# Nanobody mutations against a VapC family toxin

The target was a type II toxin-antitoxin system VapC family toxin from a Bacillota bacterium.

Target sequence: MVAVKVIDANIILRFLTNDLPEQANQAASLLQKLEEGMERAWLPDLFLTDIIWVLEGYYQQPRTQIREWITTILSLPGLEFSNKEIALTALDLYVENKIDWSDAFTASQMLAGGIKEIISFDQHFDRVKGVTRIEP

Starting nanobody (numbered sequentially, not by an antibody scheme): EVQLVESGGGVVQPGGSLRLSCAASGSISSFPAMAWYRQAPGKQRELVALIHGGGTTKSADSVKGRFTISRVNAKDTVYLQMNSLRPEDTALYYCYMGSVKGIRYLDYWGQGTLVTVSS

This is the structural model for those sequences.
């Protein structure tokens, strides 16, 4: 039985960007073990948020590419995440509805949990079917 | 598949300048990083300069202040401006672009362009 470890955002970033080849190769080796089920790693919600923020802002990657990469990472058998289906839905909102990641993730959590109303000044939530925005 | 073709190498005197070009057969706008590497005879290939999608650059200590990497996405081309050249800069210079498909790296290398700095 393999013990679960936390995987830091920088491991996934080093792998995806390959801009430090030695560290990128070390990260790729870990991801291969996650794919083979030989390691277990938990990716916290906040670290996923960090990854997406850096890929979009610093590396200027298109959201469709980010969705492809993150979907692949979340599909690894050894990778654990709070709720992968919520994240996958959030990726679709992020790409298709052009809502920033934290709002997309929150909206996905609301939809999954049957929470229909959000108190917010941010009109971006109006883009999400099934979510009703109210102001205080 | 992206193909990379370097040009601009040649023979130059110490203190001279050269500008290397790397033309890509496809769009470079989606690569998170593009770089120049070099390999001198009998030595291992080493990073010379790297440019991120956001425009931030990184250079080896041995070339800082002398070499500048840049890119023009509209031309799908990456450049290396090489100033104040020294004999130790003599090497075969390679263009590199890297991306990821699944959990595998997709590494694209040019064939190299030779730079000779003769005293």
């Amino acid at each position: 039985m393999v013990a679960v470890k936390v995987i830091d955002a920088n491991i996934i970033l080093r792998f995806l960007t390959n801009d430090l080849p030695e560290q990128a190769n070390q990260a790729a080796s870990l991801l291969q073990k996650l794919e083979e089920g030989m390691e277990r790693a938990w990716l916290p919600d906040l670290f996923l948020t960090d990854i997406i923020w850096v890929l979009e802002g610093y590396y200027q990657q298109p959201r469709t590419q980010i969705r492809e990469w993150i979907t692949t990472i979340l599909s690894l058998p050894g990778l654990e995440f709070s709720n992968k289906e919520i994240a996958l839905t959030a990726l679709d909102l992020y790409v298709e509805n052009k809502i920033d990641w934290s709002d997309a993730f929150t909206a996905s959590q609301m939809l999954a949990g049957g929470i229909k109303e959000i108190i917010s000044f941010d009109q971006h939530f109006d883009r999400v079917k099934g979510v009703t925005r109210i102001e205080p | 598949e992206v193909q990379l073709v370097e040009s601009g190498g040649g023979v130059v005197q110490p203190g001279g300048s050269l500008r290397l070009s790397c033309a890509a057969s496809g769009s470079i706008s989606s690569f998170p990083a593009m770089a120049w590497y070099r390999q001198a005879p009998g030595k291992q290939r080493e990073l010379v300069a790297l440019i991120h999608g956001g425009g931030t650059t990184k250079s080896a200590d041995s070339v800082k202040g002398r070499f500048t990497i840049s890119r023009v996405n509209a031309k799908d081309t990456v450049y290396l401006q090489m100033n104040s050249l020294r004999p130790e800069d003599t090497a075969l210079y390679y263009c590199y672009m890297g991306s990821v498909k699944g959990i595998r790296y997709l590494d694209y290398w040019g064939q190299g362009t030779l730079v000779t700095v003769s005293s």

All structures and outcomes here came from computational prediction, and none was measured in an experiment.

1. Tyr96→Pro reduced predicted binding. In the starting binder, this CDR3 tyrosine hydrogen-bonded to target Asn18. The mutant could not be placed reliably on the target, but proline has no side-chain group to make that bond and may also have distorted the backbone.

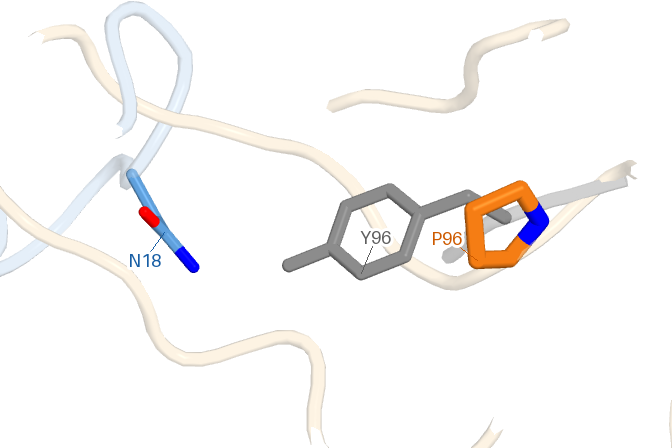
Tyr96→Pro overlaid on the earlier pose beside target Asn18, with the old side chain gray, the new one orange and the target blue. Here and below, any dashes link polar atoms that lie close in one sampled model; the discussion ignores those that don't recur across predictions.

2. Gly53→Ile with Thr56→Met underperformed in silico. Within CDR2, Gly53 had only grazed target Tyr58, Tyr59 and Gln60, while Thr56 had rested against target Tyr58. Both replacements added hydrophobic bulk, but the resulting complex was too uncertain to show which was at fault.

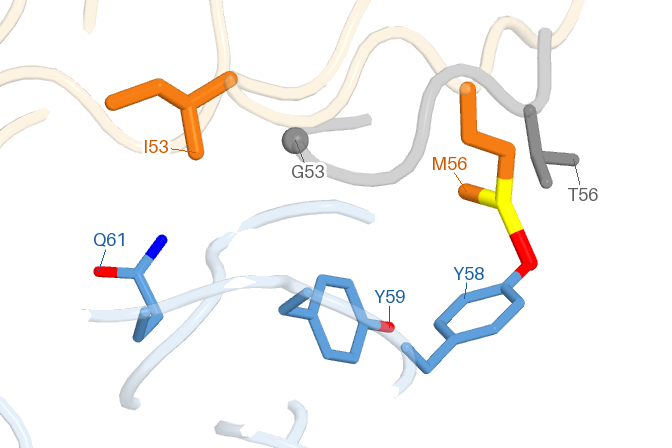
Gly53→Ile and Thr56→Met with target Tyr58, Tyr59 and Gln61.

3. Pairing Gly53→Thr with Ile103→Arg was computed to be unfavorable. Binder Ile103 had lain against Gln32 and Glu35 on a target helix. Arginine could in principle pair with that glutamate, but no dependable binding geometry emerged to support the idea.

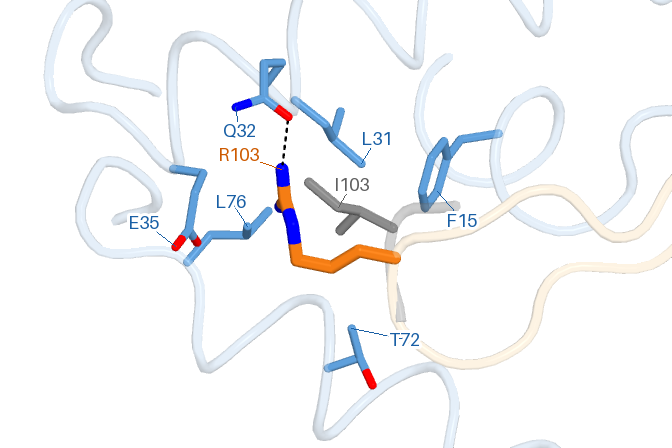
Ile103→Arg among target Leu31, Gln32, Glu35 and Leu76.

4. With Ser30→Asp and Tyr96→Trp, computed binding went down. Binder Ser30 had made only glancing contact with target Gln61, and the new side chains could not be located with confidence. Losing the tyrosine's bond to target Asn18 may have mattered, as may the added charge.

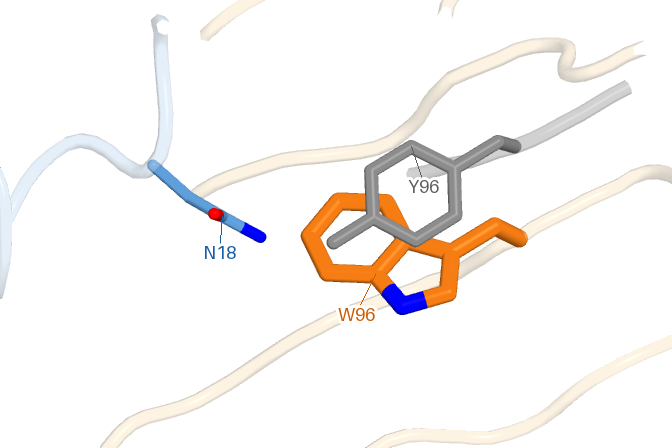
Tyr96→Trp beside target Asn18.

5. His52→Phe was expected to reduce affinity. This CDR2 histidine had hydrogen-bonded to target Asp19 and nestled against target Tyr58 and Tyr59. The candidate's placement was uncertain, but phenylalanine keeps a ring while lacking the polar nitrogens, which suggested that the hydrogen bond mattered.

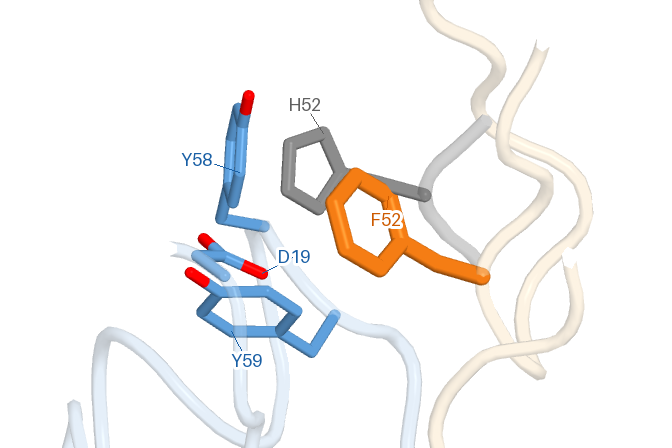
His52→Phe with target Asp19, Tyr58 and Tyr59.

6. Predicted binding was reduced by Tyr105→Gly. The binder's tyrosine had hydrogen-bonded to the backbone of target Phe15 and Ala24, covering both residues along with Asn18 and Ala28. Glycine presumably left this patch bare, though the prediction gave no trustworthy arrangement.

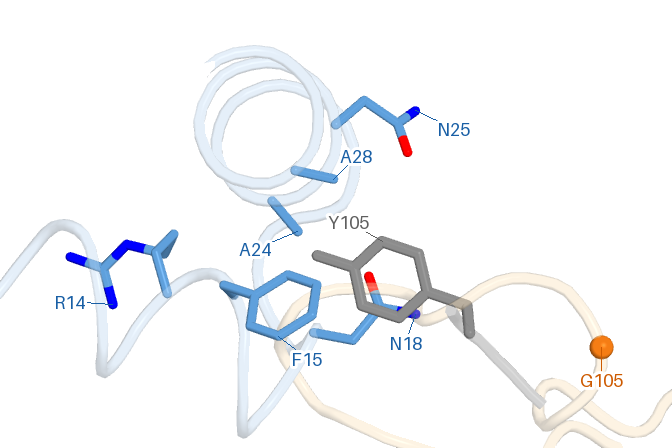
Tyr105→Gly overlaid on the earlier pose, with target Phe15, Asn18, Ala24 and Ala28.

7. The candidate carrying Gly102→Val and Tyr105→Leu underperformed in silico. Binder Gly102 had just brushed target Phe15 and Thr72, and the new contacts were unresolved. Leucine cannot reproduce tyrosine's side-chain hydrogen bonds, and valine may have restricted the loop, so either could have been responsible.

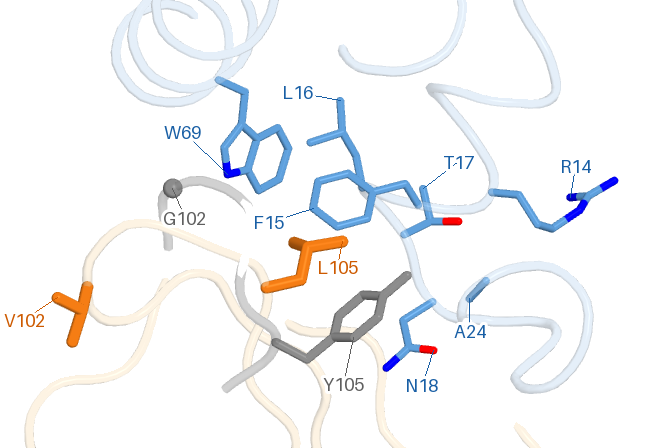
Tyr105→Leu and Gly102→Val overlaid on the earlier pose, near target Phe15, Asn18, Ala24 and Trp69.

8. Val100→Leu plus Ile103→Tyr lowered computed binding, leaving the starting nanobody as the current lead. Binder Val100 had sat against target Phe15 and Leu16, with a backbone hydrogen bond to target Trp69. The larger side chains may have crowded the target helices, but there was no reliable structure to confirm it.

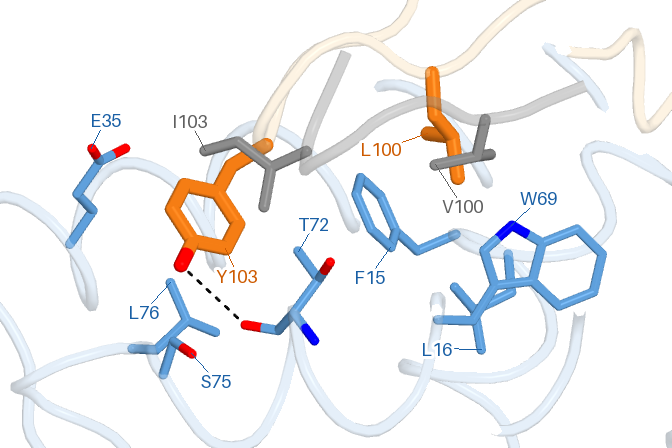
Ile103→Tyr and Val100→Leu with target Phe15, Leu16, Glu35 and Trp69.

9. Gly53→Met with Gly98→Phe improved predicted binding, and this candidate became the current lead. Where the glycines had offered little contact, Met53 reached target Thr17, Tyr59 and Gln61, and Phe98 leaned on target Asn18. The binder shifted: its Ser29 gained a backbone hydrogen bond to target Gln61, and its Ser30 met target Gln65 and Trp69. Binder Leu50, His52 and Thr56 lost their packing against target Asp19, Tyr59 and Tyr58, respectively. Filling empty space probably helped, but neither mutation was tested alone.

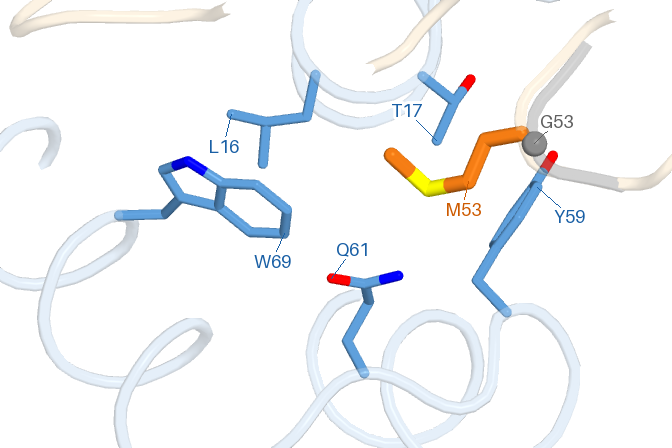
Gly53→Met with target Thr17, Tyr59 and Gln61, the old binder overlaid on the new pose.

10. Computed binding went up with Tyr105→Trp, which was carried forward. In the current lead, the tyrosine had touched target Phe15 and hydrogen-bonded to its backbone and to target Asn18. Tryptophan kept the backbone bond and spread across target Phe15, Asn18, Ala24, Asn25 and Ala28, suggesting that a broader ring with a donor suited this helical surface. The binder moved again, giving up the recent Ser29 and Ser30 contacts. Its Pro32 met target Trp69, while its Leu50 regained packing and its His52 a hydrogen bond with target Asp19.

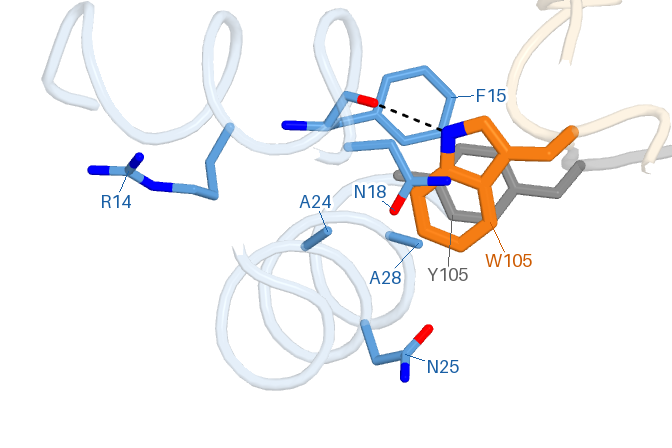
Tyr105→Trp with target Phe15, Asn18, Ala24, Asn25 and Ala28.

11. Tyr96→Thr together with Gly102→Thr was computed to be strongly unfavorable. No convincing complex was obtained. Threonine was probably too short to replace the bond from binder Tyr96 to target Asn18, and a branched residue at binder position 102 may have fitted poorly beside target Phe15 and Thr72.

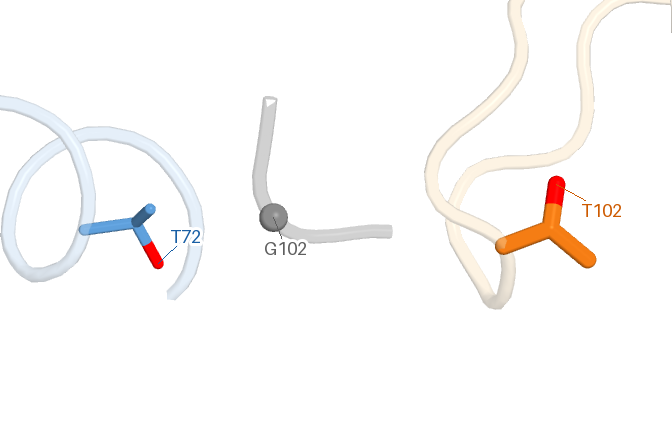
Gly102→Thr overlaid on the earlier pose, near target Thr72.

12. Ser29→Thr with Lys58→Arg outperformed the current lead in silico and replaced it. Binder Lys58 had scarcely reached target Asp19 and Leu20, whereas arginine lay against both and hydrogen-bonded to the Asp19 backbone. Its broad, positive guanidinium group plausibly suited this acidic loop. Binder position 29 had no stable target contact before or after, though a contribution from it could not be excluded.

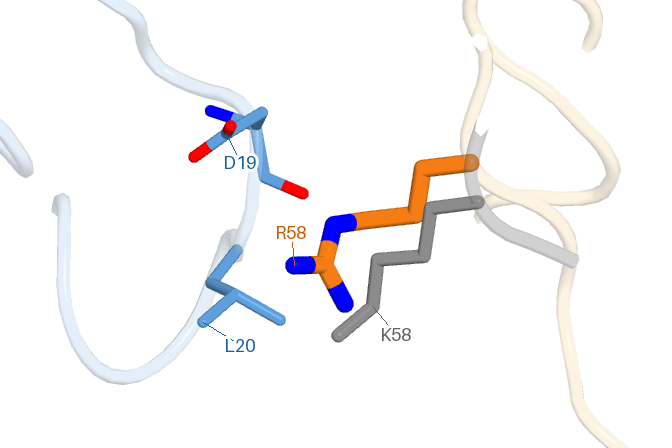
Lys58→Arg beside target Asp19 and Leu20.

13. Predicted binding fell sharply with His52→Gln and Gly102→Pro. The histidine had bonded to target Asp19 and rested on target Tyr59, while the mutant's contacts could not be established. Glutamine is polar but lacks the ring, and proline may have forced CDR3 out of shape; the two effects were not separated.

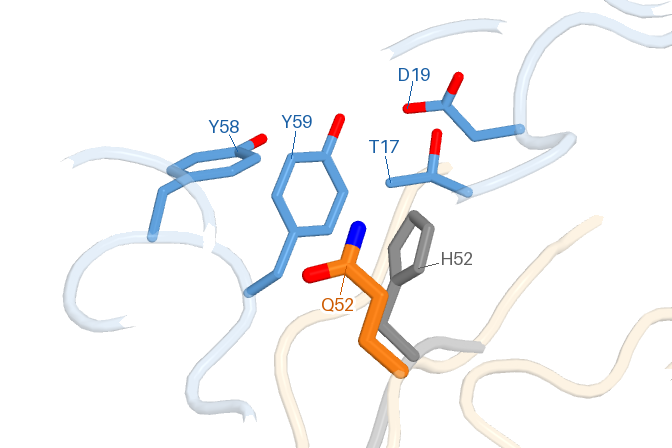
His52→Gln with target Thr17, Asp19, Tyr58 and Tyr59.

14. Phe31→Val and Ile103→Leu together were expected to reduce affinity greatly. Binder Ile103 had fitted against target Leu31, Gln32, Glu35 and Leu76, whereas binder Phe31 had no lasting target contact. Without a credible model of the complex, a poorer leucine fit could not be distinguished from an indirect effect in CDR1.

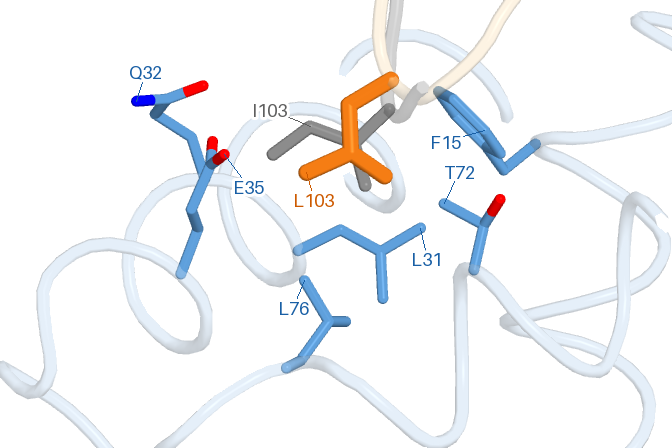
Ile103→Leu among target Leu31, Gln32, Glu35 and Leu76.

15. Combining Phe31→Val with Trp105→Gln reduced predicted binding. Of the patch that tryptophan had covered, glutamine reached only target Ala28, and binder Val31 stayed off the target. The binder repositioned, bringing its Thr29 and Ser30 to target Gln61 but losing contacts with target Trp69, Pro21 and Asp19. The new CDR1 interactions apparently did not make up the difference.

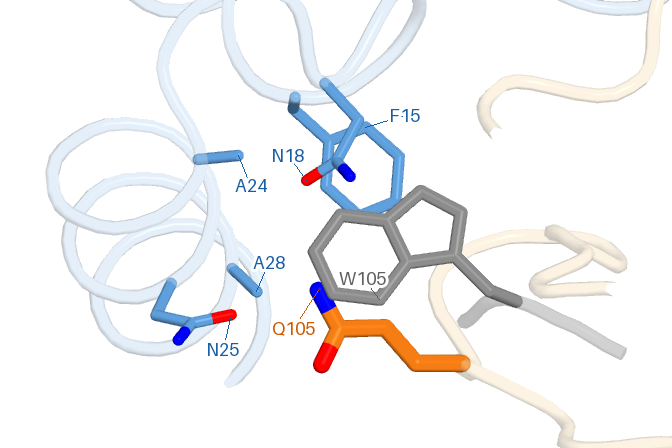
Trp105→Gln in the double mutant, with target Phe15, Asn18, Ala24 and Ala28.

16. Trp105→Gln alone underperformed by a wide margin in silico. Glutamine kept the hydrogen bond to the backbone of target Phe15 and touched Phe15 and Ala24, but no longer covered target Asn18, Asn25 or Ala28. Binder Val100 gained target Leu16, while packing on target Pro21 and Asp19 was lost elsewhere. The hydrogen bond thus seemed insufficient without the aromatic surface.

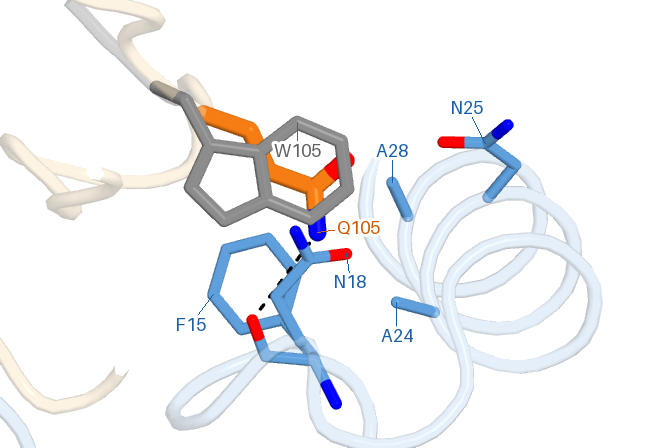
Trp105→Gln with target Phe15, Asn18, Ala24, Asn25 and Ala28.

17. With Phe31→Val alone, computed binding went down steeply. Neither side chain steadily touched the target, so direct contacts did not explain the result. Binder Leu47 and Leu50 lost target Pro21 and Asp19, and binder Met53 traded target Pro62 for Gln61, hinting that Phe31 supported the shape of the binding surface. This mutation and Trp105→Gln each cost more alone than they did together, perhaps because the double mutant had repositioned.

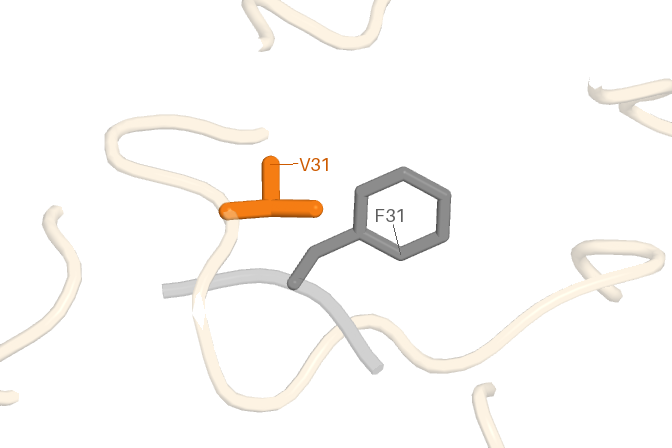
Phe31→Val, with no target residue close enough to be drawn.

The best design overall was candidate 12, which carried Ser29→Thr, Gly53→Met, Lys58→Arg, Gly98→Phe and Tyr105→Trp. Its predicted binding was far better than that of the starting nanobody, and its interface was modelled with moderate confidence.

Final sequence: EVQLVESGGGVVQPGGSLRLSCAASGSITSFPAMAWYRQAPGKQRELVALIHMGGTTRSADSVKGRFTISRVNAKDTVYLQMNSLRPEDTALYYCYMFSVKGIRWLDYWGQGTLVTVSS

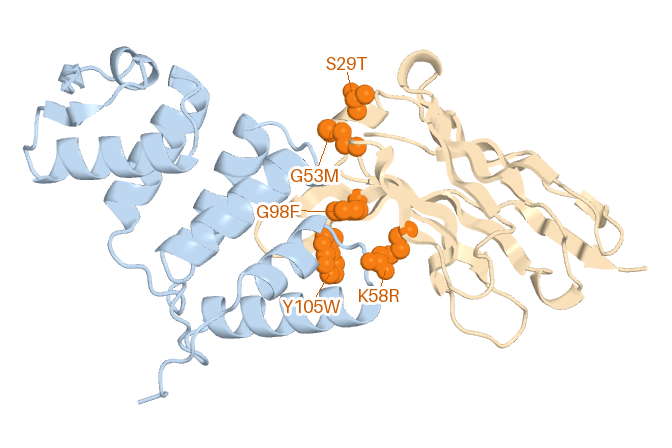
The whole final complex, with the target pale blue, the binder pale orange and side chains that differ from the start as orange spheres.

Against the target's helices, the predictions favored a large aromatic hydrogen-bond donor at binder position 105, with tryptophan the best of those tried for the patch around target Phe15, Ala24 and Ala28. Compact branched hydrophobes accompanied it: binder Val100 on target Phe15 and Trp69, and binder Ile103 on target Leu31, Gln32, Glu35 and Leu76.

At the target's Asn18–Leu20 loop, they favored hydrogen bonds backed by packing. Binder Tyr96 and Phe98 engaged Asn18, while binder His52, Arg58 and Leu50 gathered around Asp19. Binder Pro32, Leu47, Met53 and Thr56 completed the interface at target Trp69, Pro21, Pro62 and Tyr58, respectively.

The predictions argued against phenylalanine at binder position 52, proline at 96, glycine or glutamine at 105, and valine in place of Phe31, even though that residue made no steady target contact. Every candidate that changed binder Val100, Gly102 or Ile103 also lost predicted binding, but each carried a second mutation, so the case for preserving those three was less certain.